A glutamate juts from a helix of our target, an AsnC family transcriptional regulator from Rhodobacterales. A tyrosine and an arginine lie to one side of it, a valine and a leucine to the other, and a β-strand runs nearby. We followed a nanobody through successive edits against this surface. All the structures and outcomes here are computational predictions, and none was tested experimentally.

The target sequence was: MTCVFVQVRWKPGLTYRVAEQIVLREIHSELYSTSGAFDLLMKLYIPEGADVGKYINDHLLDIPGIERTLTTPTFKAF

The starting nanobody was: QVQLVETGGGLVQAGGSLRLSCAASGNIFSIVYMGWFRQAPGKQRELVAAIDRDGGLDYADSVKGRFTISRDNTKGSVYLQMNSLKPEDTAVYYCAALVEDPSGRLDAYWGRGTQVTVSS

Structure prediction before any mutation:
């Protein structure tokens, strides 16, 4: 499993609906509300050999209310 | 930790009304989004109605104008008034709460569900 972080910005006027949809899909290991340019920080694990970009798009793209995402794959924990 | 207990389900004729109640206990002041989801046999669980910490309302299109969610902020309870019920509303209704801890971590809690059956 590969560890990936995804930051999510939701559209104005949509509150915690995006967060609840992420939780319903059970694809994350941790989910946090954040301030600044993004509203959520998601930690998840992706199958080895999977295309990270495609995996994220396939599991998140159809959630209504997402404005944008930023995906940060990881290589090594210190 | 939050515990959720649903009441108010049952059997009702089409066109009738039911009022569901969800009592929350535990860390209720950390709830940021709370409401009702439903699951009919062979279907995925879907949002029915929810209310966020700031009072924002979220309704499924299929229930707008017929269902009304309300909240008692002092008790952490939510209520769903269901009017003009249709057989298509038959499902198990689950109370759900999204909880935010001091670090910003979000977790969901679910009740056991209550059956709503609408006969034609």
């Amino acid at each position: 499993m590969t560890c990936v972080f995804v930051q999510v910005r939701w559209k104005p006027g949509l509150t915690y609906r995006v967060a609840e949809q992420i939780v319903l899909r059970e694809i994350h290991s941790e989910l946090y509300s954040t301030s600044g340019a993004f509203d959520l920080l998601m930690k998840l694990y992706i199958p080895e050999g999977a295309d990270v970009g495609k995996y994220i798009n396939d599991h998140l793209l159809d959630i209504p209310g997402i404005e944008r995402t930023l995906t940060t794959p990881t290589f090594k924990a210190f | 930790q939050v515990q959720l207990v649903e009441t108010g389900g049952g059997l009702v004729q089409a066109g009738g009304s039911l009022r569901l109640s969800c009592a929350a206990s535990g860390n209720i002041f950390s709830i940021v989004y709370m409401g009702w989801f439903r699951q009919a046999p062979g279907k995925q669980r879907e949002l029915v109605a929810a209310i966020d910490r700031d009072g924002g309302l979220d309704y499924a299109d299929s229930v707008k104008g017929r269902f009304t969610i309300s909240r008692d902020n002092t008790k952490g309870s939510v209520y769903l008034q269901m009017n003009s019920l249709k057989p298509e509303d038959t499902a198990v209704y689950y109370c759900a709460a999204l909880v935010e801890d001091p670090s910003g971590r979000l977790d969901a809690y679910w009740g056991r569900g209550t059956q709503v059956t609408v006969s034609s």

Residues are numbered sequentially along each chain, not by an antibody scheme.

The first mutant carried R105T in CDR3, replacing an arginine that formed a salt bridge with target E30 and lay against target Y32. It ranked far lower than the start. The model could not place it reliably, perhaps because threonine has neither the reach nor the charge to pair with that glutamate.

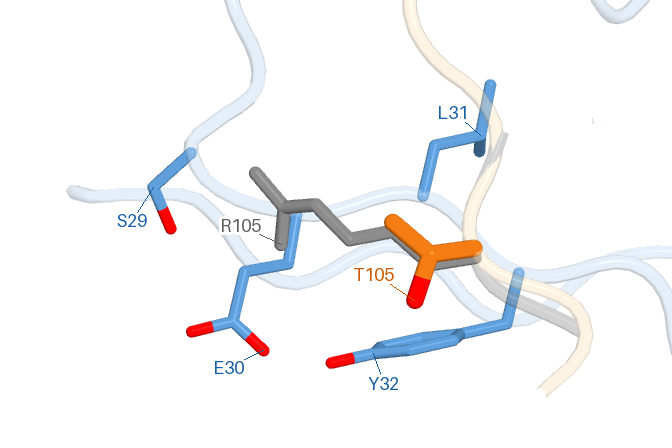
R105T is shown beside target E30 and Y32, with the old side chain gray, the new one orange and target residues blue. These views use one predicted model apiece and draw its polar contacts as dashes; some don't hold up in repeat predictions, and the text doesn't count them.

Next came Y33F in CDR1 and D58Y in CDR2. The tyrosine had touched target Y16, R17 and E20, and the aspartate had paired with R17. This mutant ranked lower than the start and had no dependable pose. Losing either the hydroxyl or the salt bridge could have been responsible.

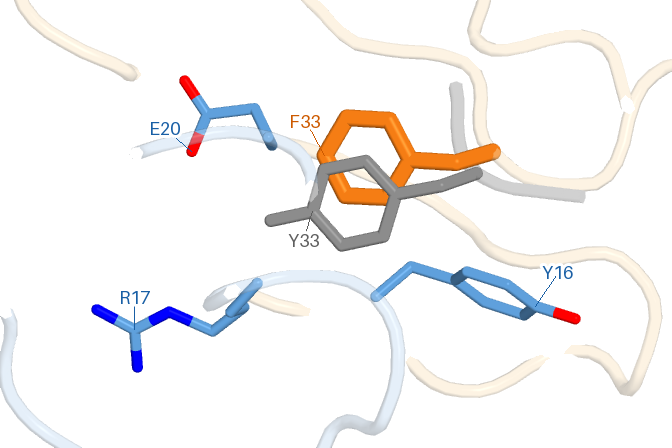
Y33F is shown with target Y16, R17 and E20.

V32F in CDR1 came with A96V at the base of CDR3. The old valine had rested on target Y16, while the alanine grazed target E20. The pair was predicted to bind much more tightly and became the best design so far. The new side chains only brushed target E20 and L24, respectively, but the nanobody shifted: its Y33 left target Y16 and R17 for L24, its R53 leaned on target Y16, and its D52 came close to the like charge of target E20. The added bulk may have worked by reseating the binder.

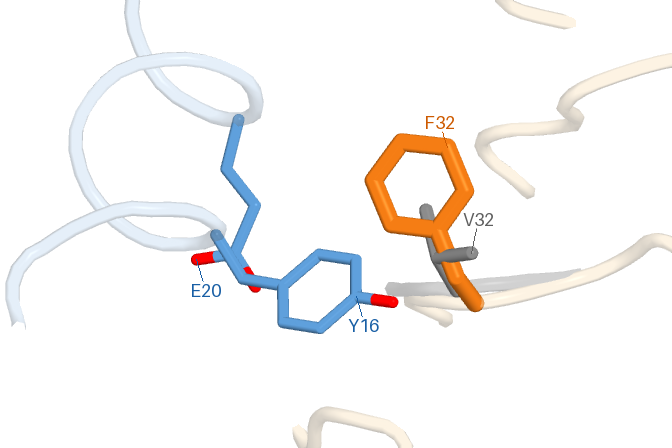
V32F is shown near target Y16 and E20, with the old binder laid onto the new pose.

On that background came R53V, L98V, R105L and A108F. Binder R53 had hydrogen-bonded to target Y16, L98 had covered target E20, V23 and L24, R105 had held target E30 and Y32, and A108 had skimmed target V23 and E26. The mutant ranked far lower. With no trustworthy pose, the loss could not be assigned to any one edit.

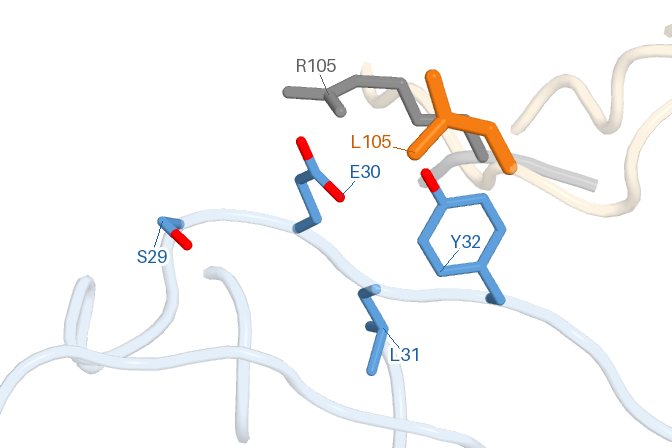
R105L is shown along target S29 to Y32.

Another mutant combined F32V, at the phenylalanine that brushed target E20, with L57I, at a CDR2 position without steady contact. It was predicted to bind much more weakly. The pose shifted again, returning binder V32 and Y33 to target Y16. That suggested phenylalanine helped maintain the newer seating, although the isoleucine could have contributed to the loss.

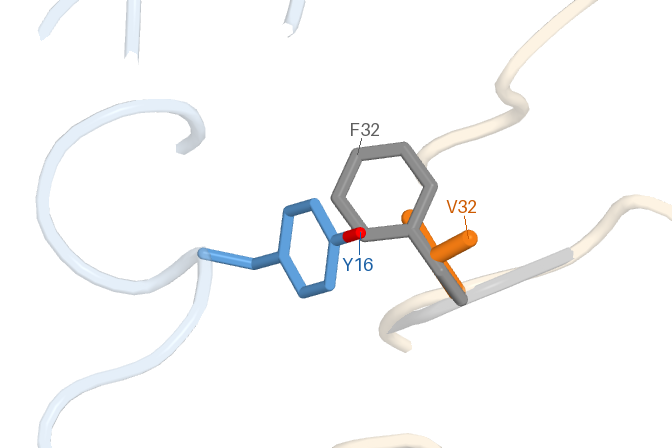
F32V is shown beside target Y16, with the old binder laid onto the new pose.

D107R reversed the charge of a CDR3 residue that only grazed target V23. It ranked lower. The arginine made no closer contact, while binder R105 lost its salt bridge to target E30 and its hydrogen bond to target Y32. A second positive charge nearby may have displaced it, and new hydrogen bonds elsewhere apparently did not compensate.

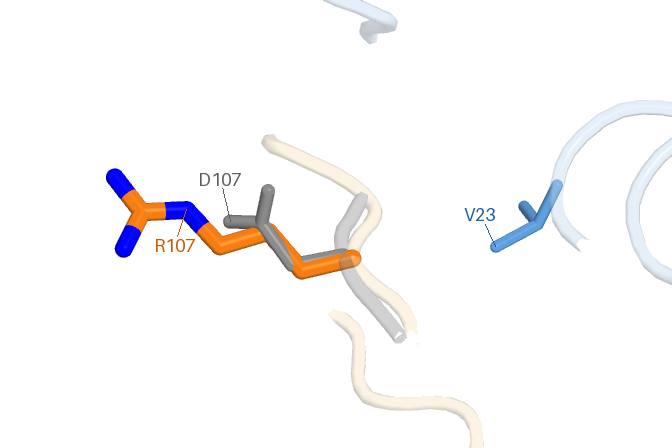
D107R is shown next to target V23.

L98M changed the CDR3 leucine lying across target E20, V23 and L24. Predicted binding was much weaker. Methionine touched the same residues, but binder Y33 came off target L24, and hydrogen bonds from binder R53 to target Y16 and binder G104 to target S33 were lost. Leucine's compact, branched shape probably set a spacing that the longer chain did not preserve.

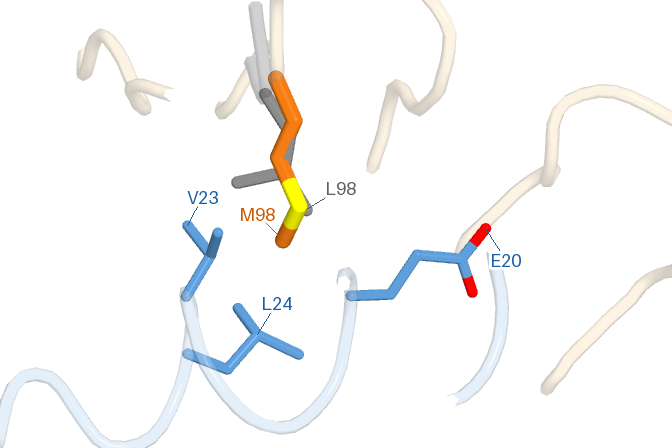
L98M is shown against target E20, V23 and L24.

S103Y and D107Q altered CDR3 residues in glancing contact with target Y32 and V23, respectively. Together they ranked far lower. Both replacements stayed peripheral, yet binder R53 let go of target Y16 and binder R105 lost its salt bridge, suggesting an indirect effect through loop shape.

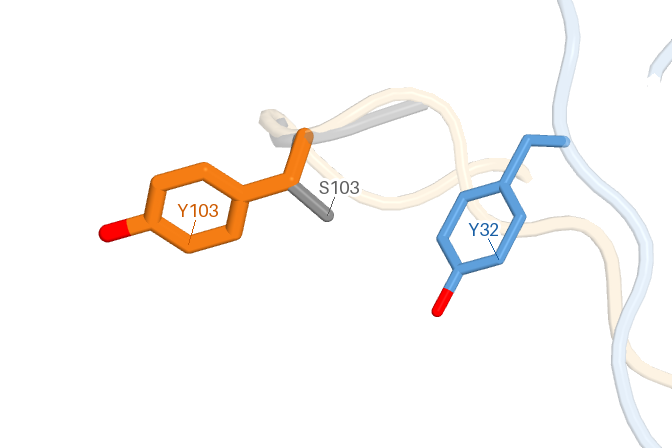
S103Y is shown near target Y32.

Then came Y33K, E100Q, R105M and D107W. In that order, the old residues had rested on target E20 and L24, hydrogen-bonded to S33, engaged E30 and Y32, and brushed V23. The mutant ranked far lower, and the model found no convincing placement. Removing an aromatic contact and a salt bridge together was a plausible cause.

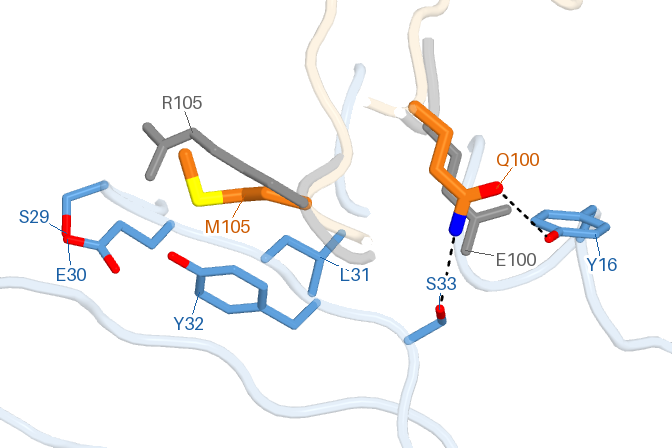
R105M and E100Q are shown with target Y16, E30, Y32 and S33.

G56Y put a ring on a CDR2 glycine that had no lasting contact with the target. It was predicted to bind more tightly and joined F32 and V96 in the best design so far. The tyrosine lay against target R17, although binder R53 lost hold of target Y16. An aromatic face suits arginine's flat, charged end, which likely explained the gain.

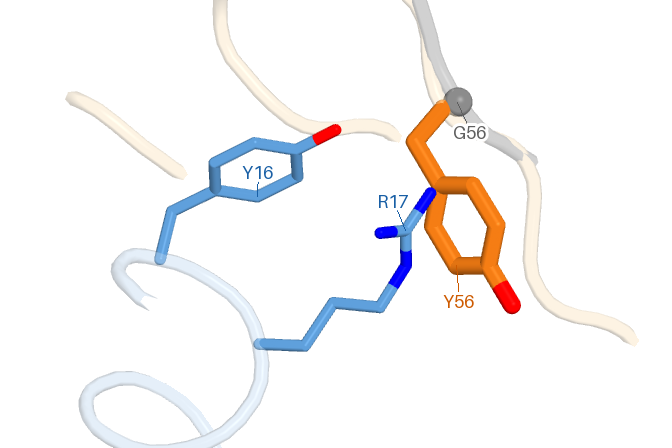
G56Y is shown with target Y16 and R17.

The next mutant carried D52S and R53K in CDR2, with V99T and G104H in CDR3. Binder D52 had sat near target E20, R53 and V99 had no steady partners, and G104 had a main-chain hydrogen bond with target S33. It ranked higher, and all four edits were carried forward. The serine hydrogen-bonded to target R17 and E20, the lysine lay on target Y16, the histidine kept the main-chain bond, and the threonine still had no steady partner. Trading charge repulsion for hydrogen bonds was an attractive explanation, though that edit was not isolated.

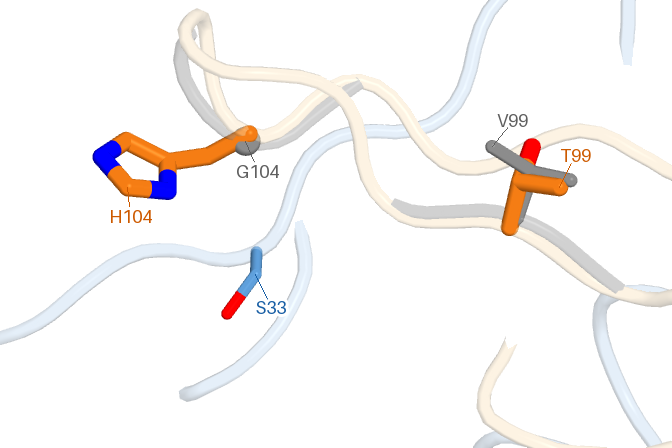
G104H and V99T are shown with target S33.

S103D and H104L followed, where the serine had skimmed target Y32 and the histidine's backbone had bonded to target S33. This mutant was predicted to bind much more weakly. Those contacts persisted, so they did not explain the drop. Farther off, binder S52 lost its bond to target R17 and binder K53 left target Y16.

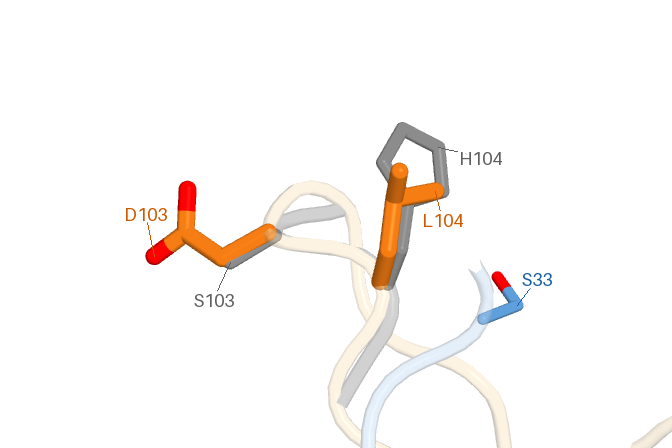
H104L and S103D are shown near target S33.

S52E replaced the serine bonded to target R17 and E20. It ranked lower. The new glutamate pressed against target E20, and binder F32 and K53 lost their packing on the helix. Crowding two negative charges together was the likely cost.

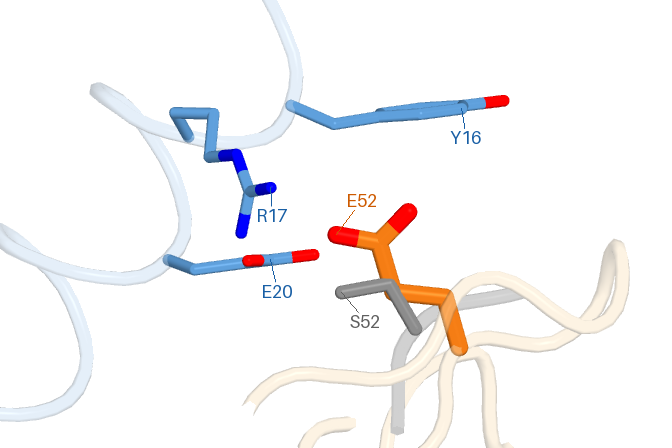
S52E is shown among target Y16, R17 and E20.

S52Y arrived with D58N, S103G and L106I. Binder S52 had bridged target R17 and E20, D58 had no regular partner, S103 had grazed target Y32, and L106 had nestled against target V23 and L31. The mutant ranked far lower. The tyrosine met target Y16, the asparagine bonded to target E20, and the isoleucine kept leucine's contacts while adding target S33. Yet binder F32 and K53 lost their packing, so the new contacts may have displaced better ones.

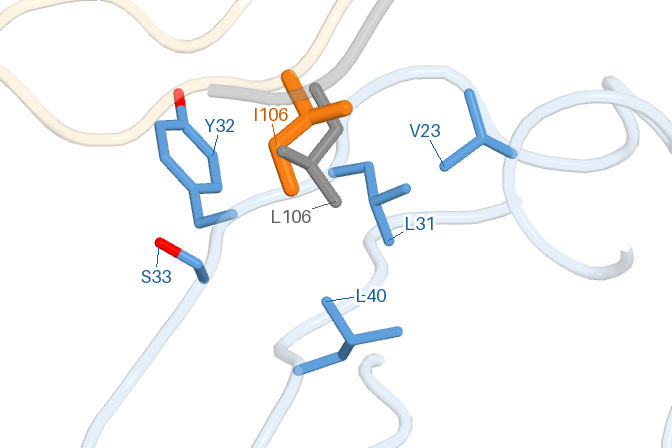
L106I is shown with target V23, L31, Y32, S33 and L40.

S52Y then appeared alone, at the same serine between target R17 and E20. It was predicted to bind much more weakly than the best design so far. The ring touched target Y16 and E20 and hydrogen-bonded to the latter, but binder K53 and D54 came away from Y16. The position seemed to need a small residue as well as a hydroxyl.

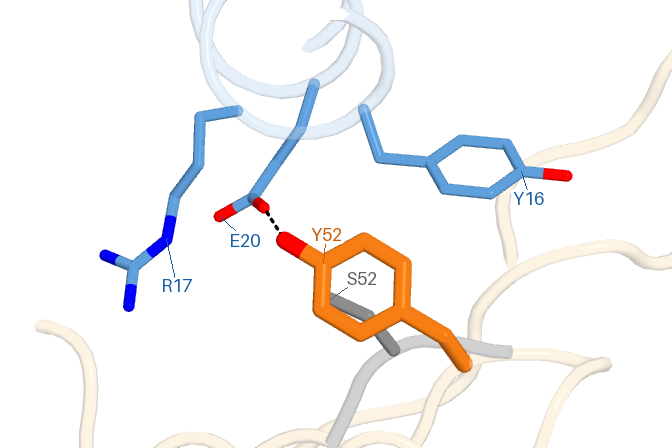
S52Y is shown beside target Y16, R17 and E20.

V96A and S103G trimmed residues that lightly touched target L24 and Y32, respectively. The pair ranked far lower. The alanine had no steady contact and the glycine stayed marginal, while binder Y33 moved from target L24 to Y16. The valine may have supported the seating from beneath, though glycine could also have loosened the loop.

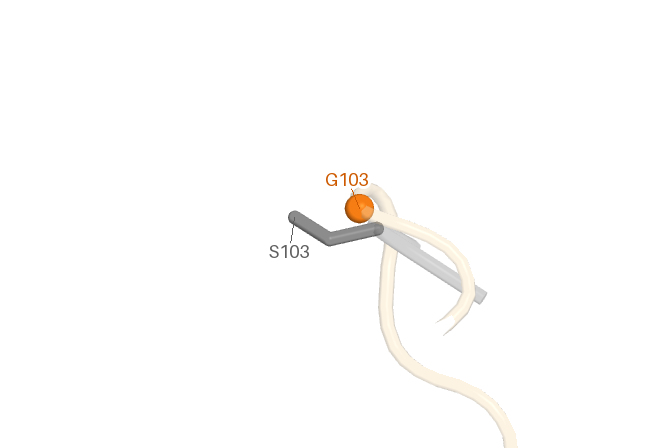
S103G is shown with no target residue close enough to be drawn.

K53Y, Y56H, L98P and L106F changed side chains that had rested, in turn, on target Y16, on R17, on E20, V23 and L24, and on V23 and L31. The mutant ranked far lower and could not be placed with confidence. Proline might have distorted CDR3, but any of the edits could have contributed.

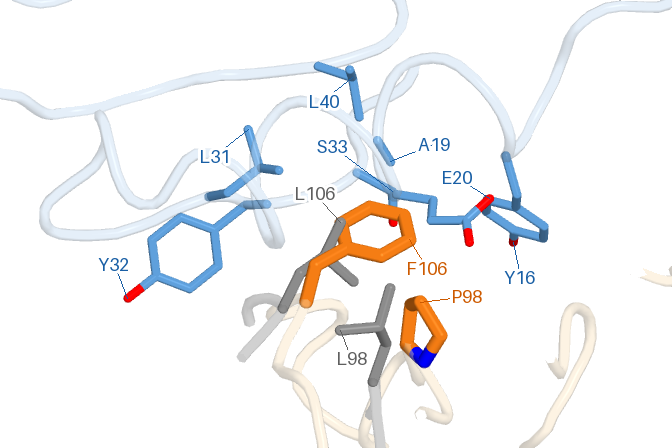
L106F and L98P are shown with target residues including Y16, E20, L31 and S33.

Another combination was Y33H, S52Y, D54V and H104S. Binder Y33 had covered target E20 and L24, S52 had bonded to target R17 and E20, D54 had touched target Y16 and paired with R17, and H104 had met the backbone of target S33. It ranked far lower, with no reliable pose to inspect. S52Y had been costly alone, so little could be concluded about its companions.

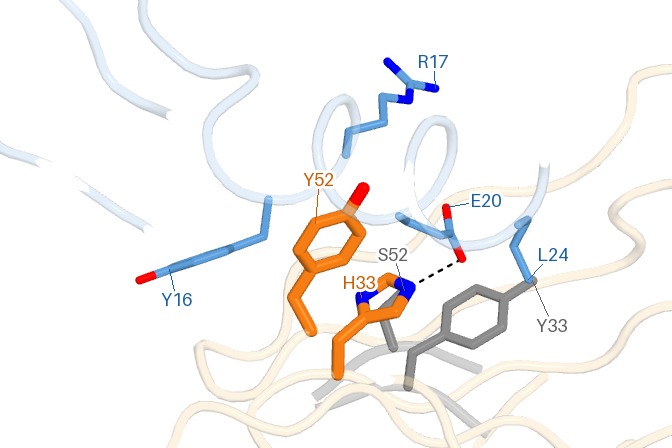
S52Y and Y33H are shown with target Y16, R17, E20 and L24.

E100D shortened a CDR3 glutamate that by then only brushed target S33. It was predicted to bind more weakly. Aspartate made the same faint contact, leaving the decline unexplained.

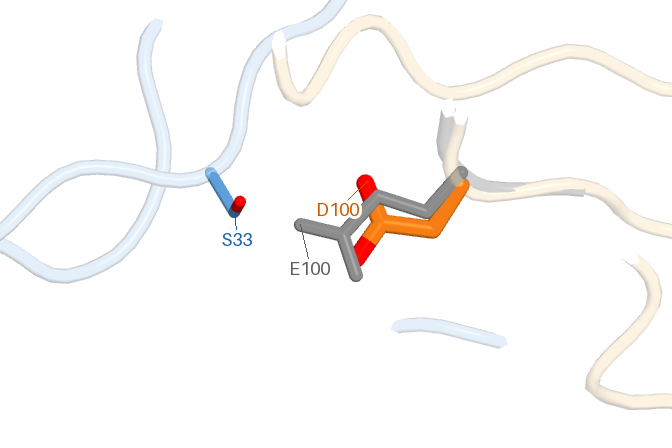
E100D is shown next to target S33.

The best design overall carried V32F, D52S, R53K, G56Y, A96V, V99T and G104H. It ranked far higher than the start, and its interface was modelled with confidence.

Its sequence was: QVQLVETGGGLVQAGGSLRLSCAASGNIFSIFYMGWFRQAPGKQRELVAAISKDGYLDYADSVKGRFTISRDNTKGSVYLQMNSLKPEDTAVYYCVALTEDPSHRLDAYWGRGTQVTVSS

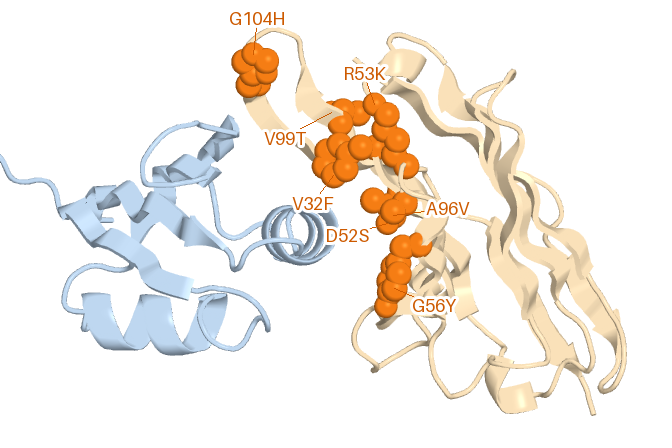
The final complex is shown with the target pale blue, the binder pale orange and side chains that differ from the start as orange spheres.

So what did this target want from a binder? Around its Y16, R17 and E20, the predictions favored aromatic rings at binder positions 32, 33 and 56, and a small, neutral hydrogen-bonding residue at 52. In the preferred pose, binder K53 lay on target Y16 and binder D54 paired with target R17. Over target V23 and L24, the predictions favored leucine at binder position 98, in a hydrophobic patch with binder F37, V96, L106 and W110. Along the target's strand, they favored main-chain hydrogen bonds from binder positions 104 and 106, and an arginine at 105 to reach target E30.

The predictions argued against an acid or a bulky ring at binder position 52, methionine at 98, arginine at 107 and the loss of R105. They also suggested caution with CDR3 residues that hardly meet the target, since edits there often came with lost contacts elsewhere in the interface.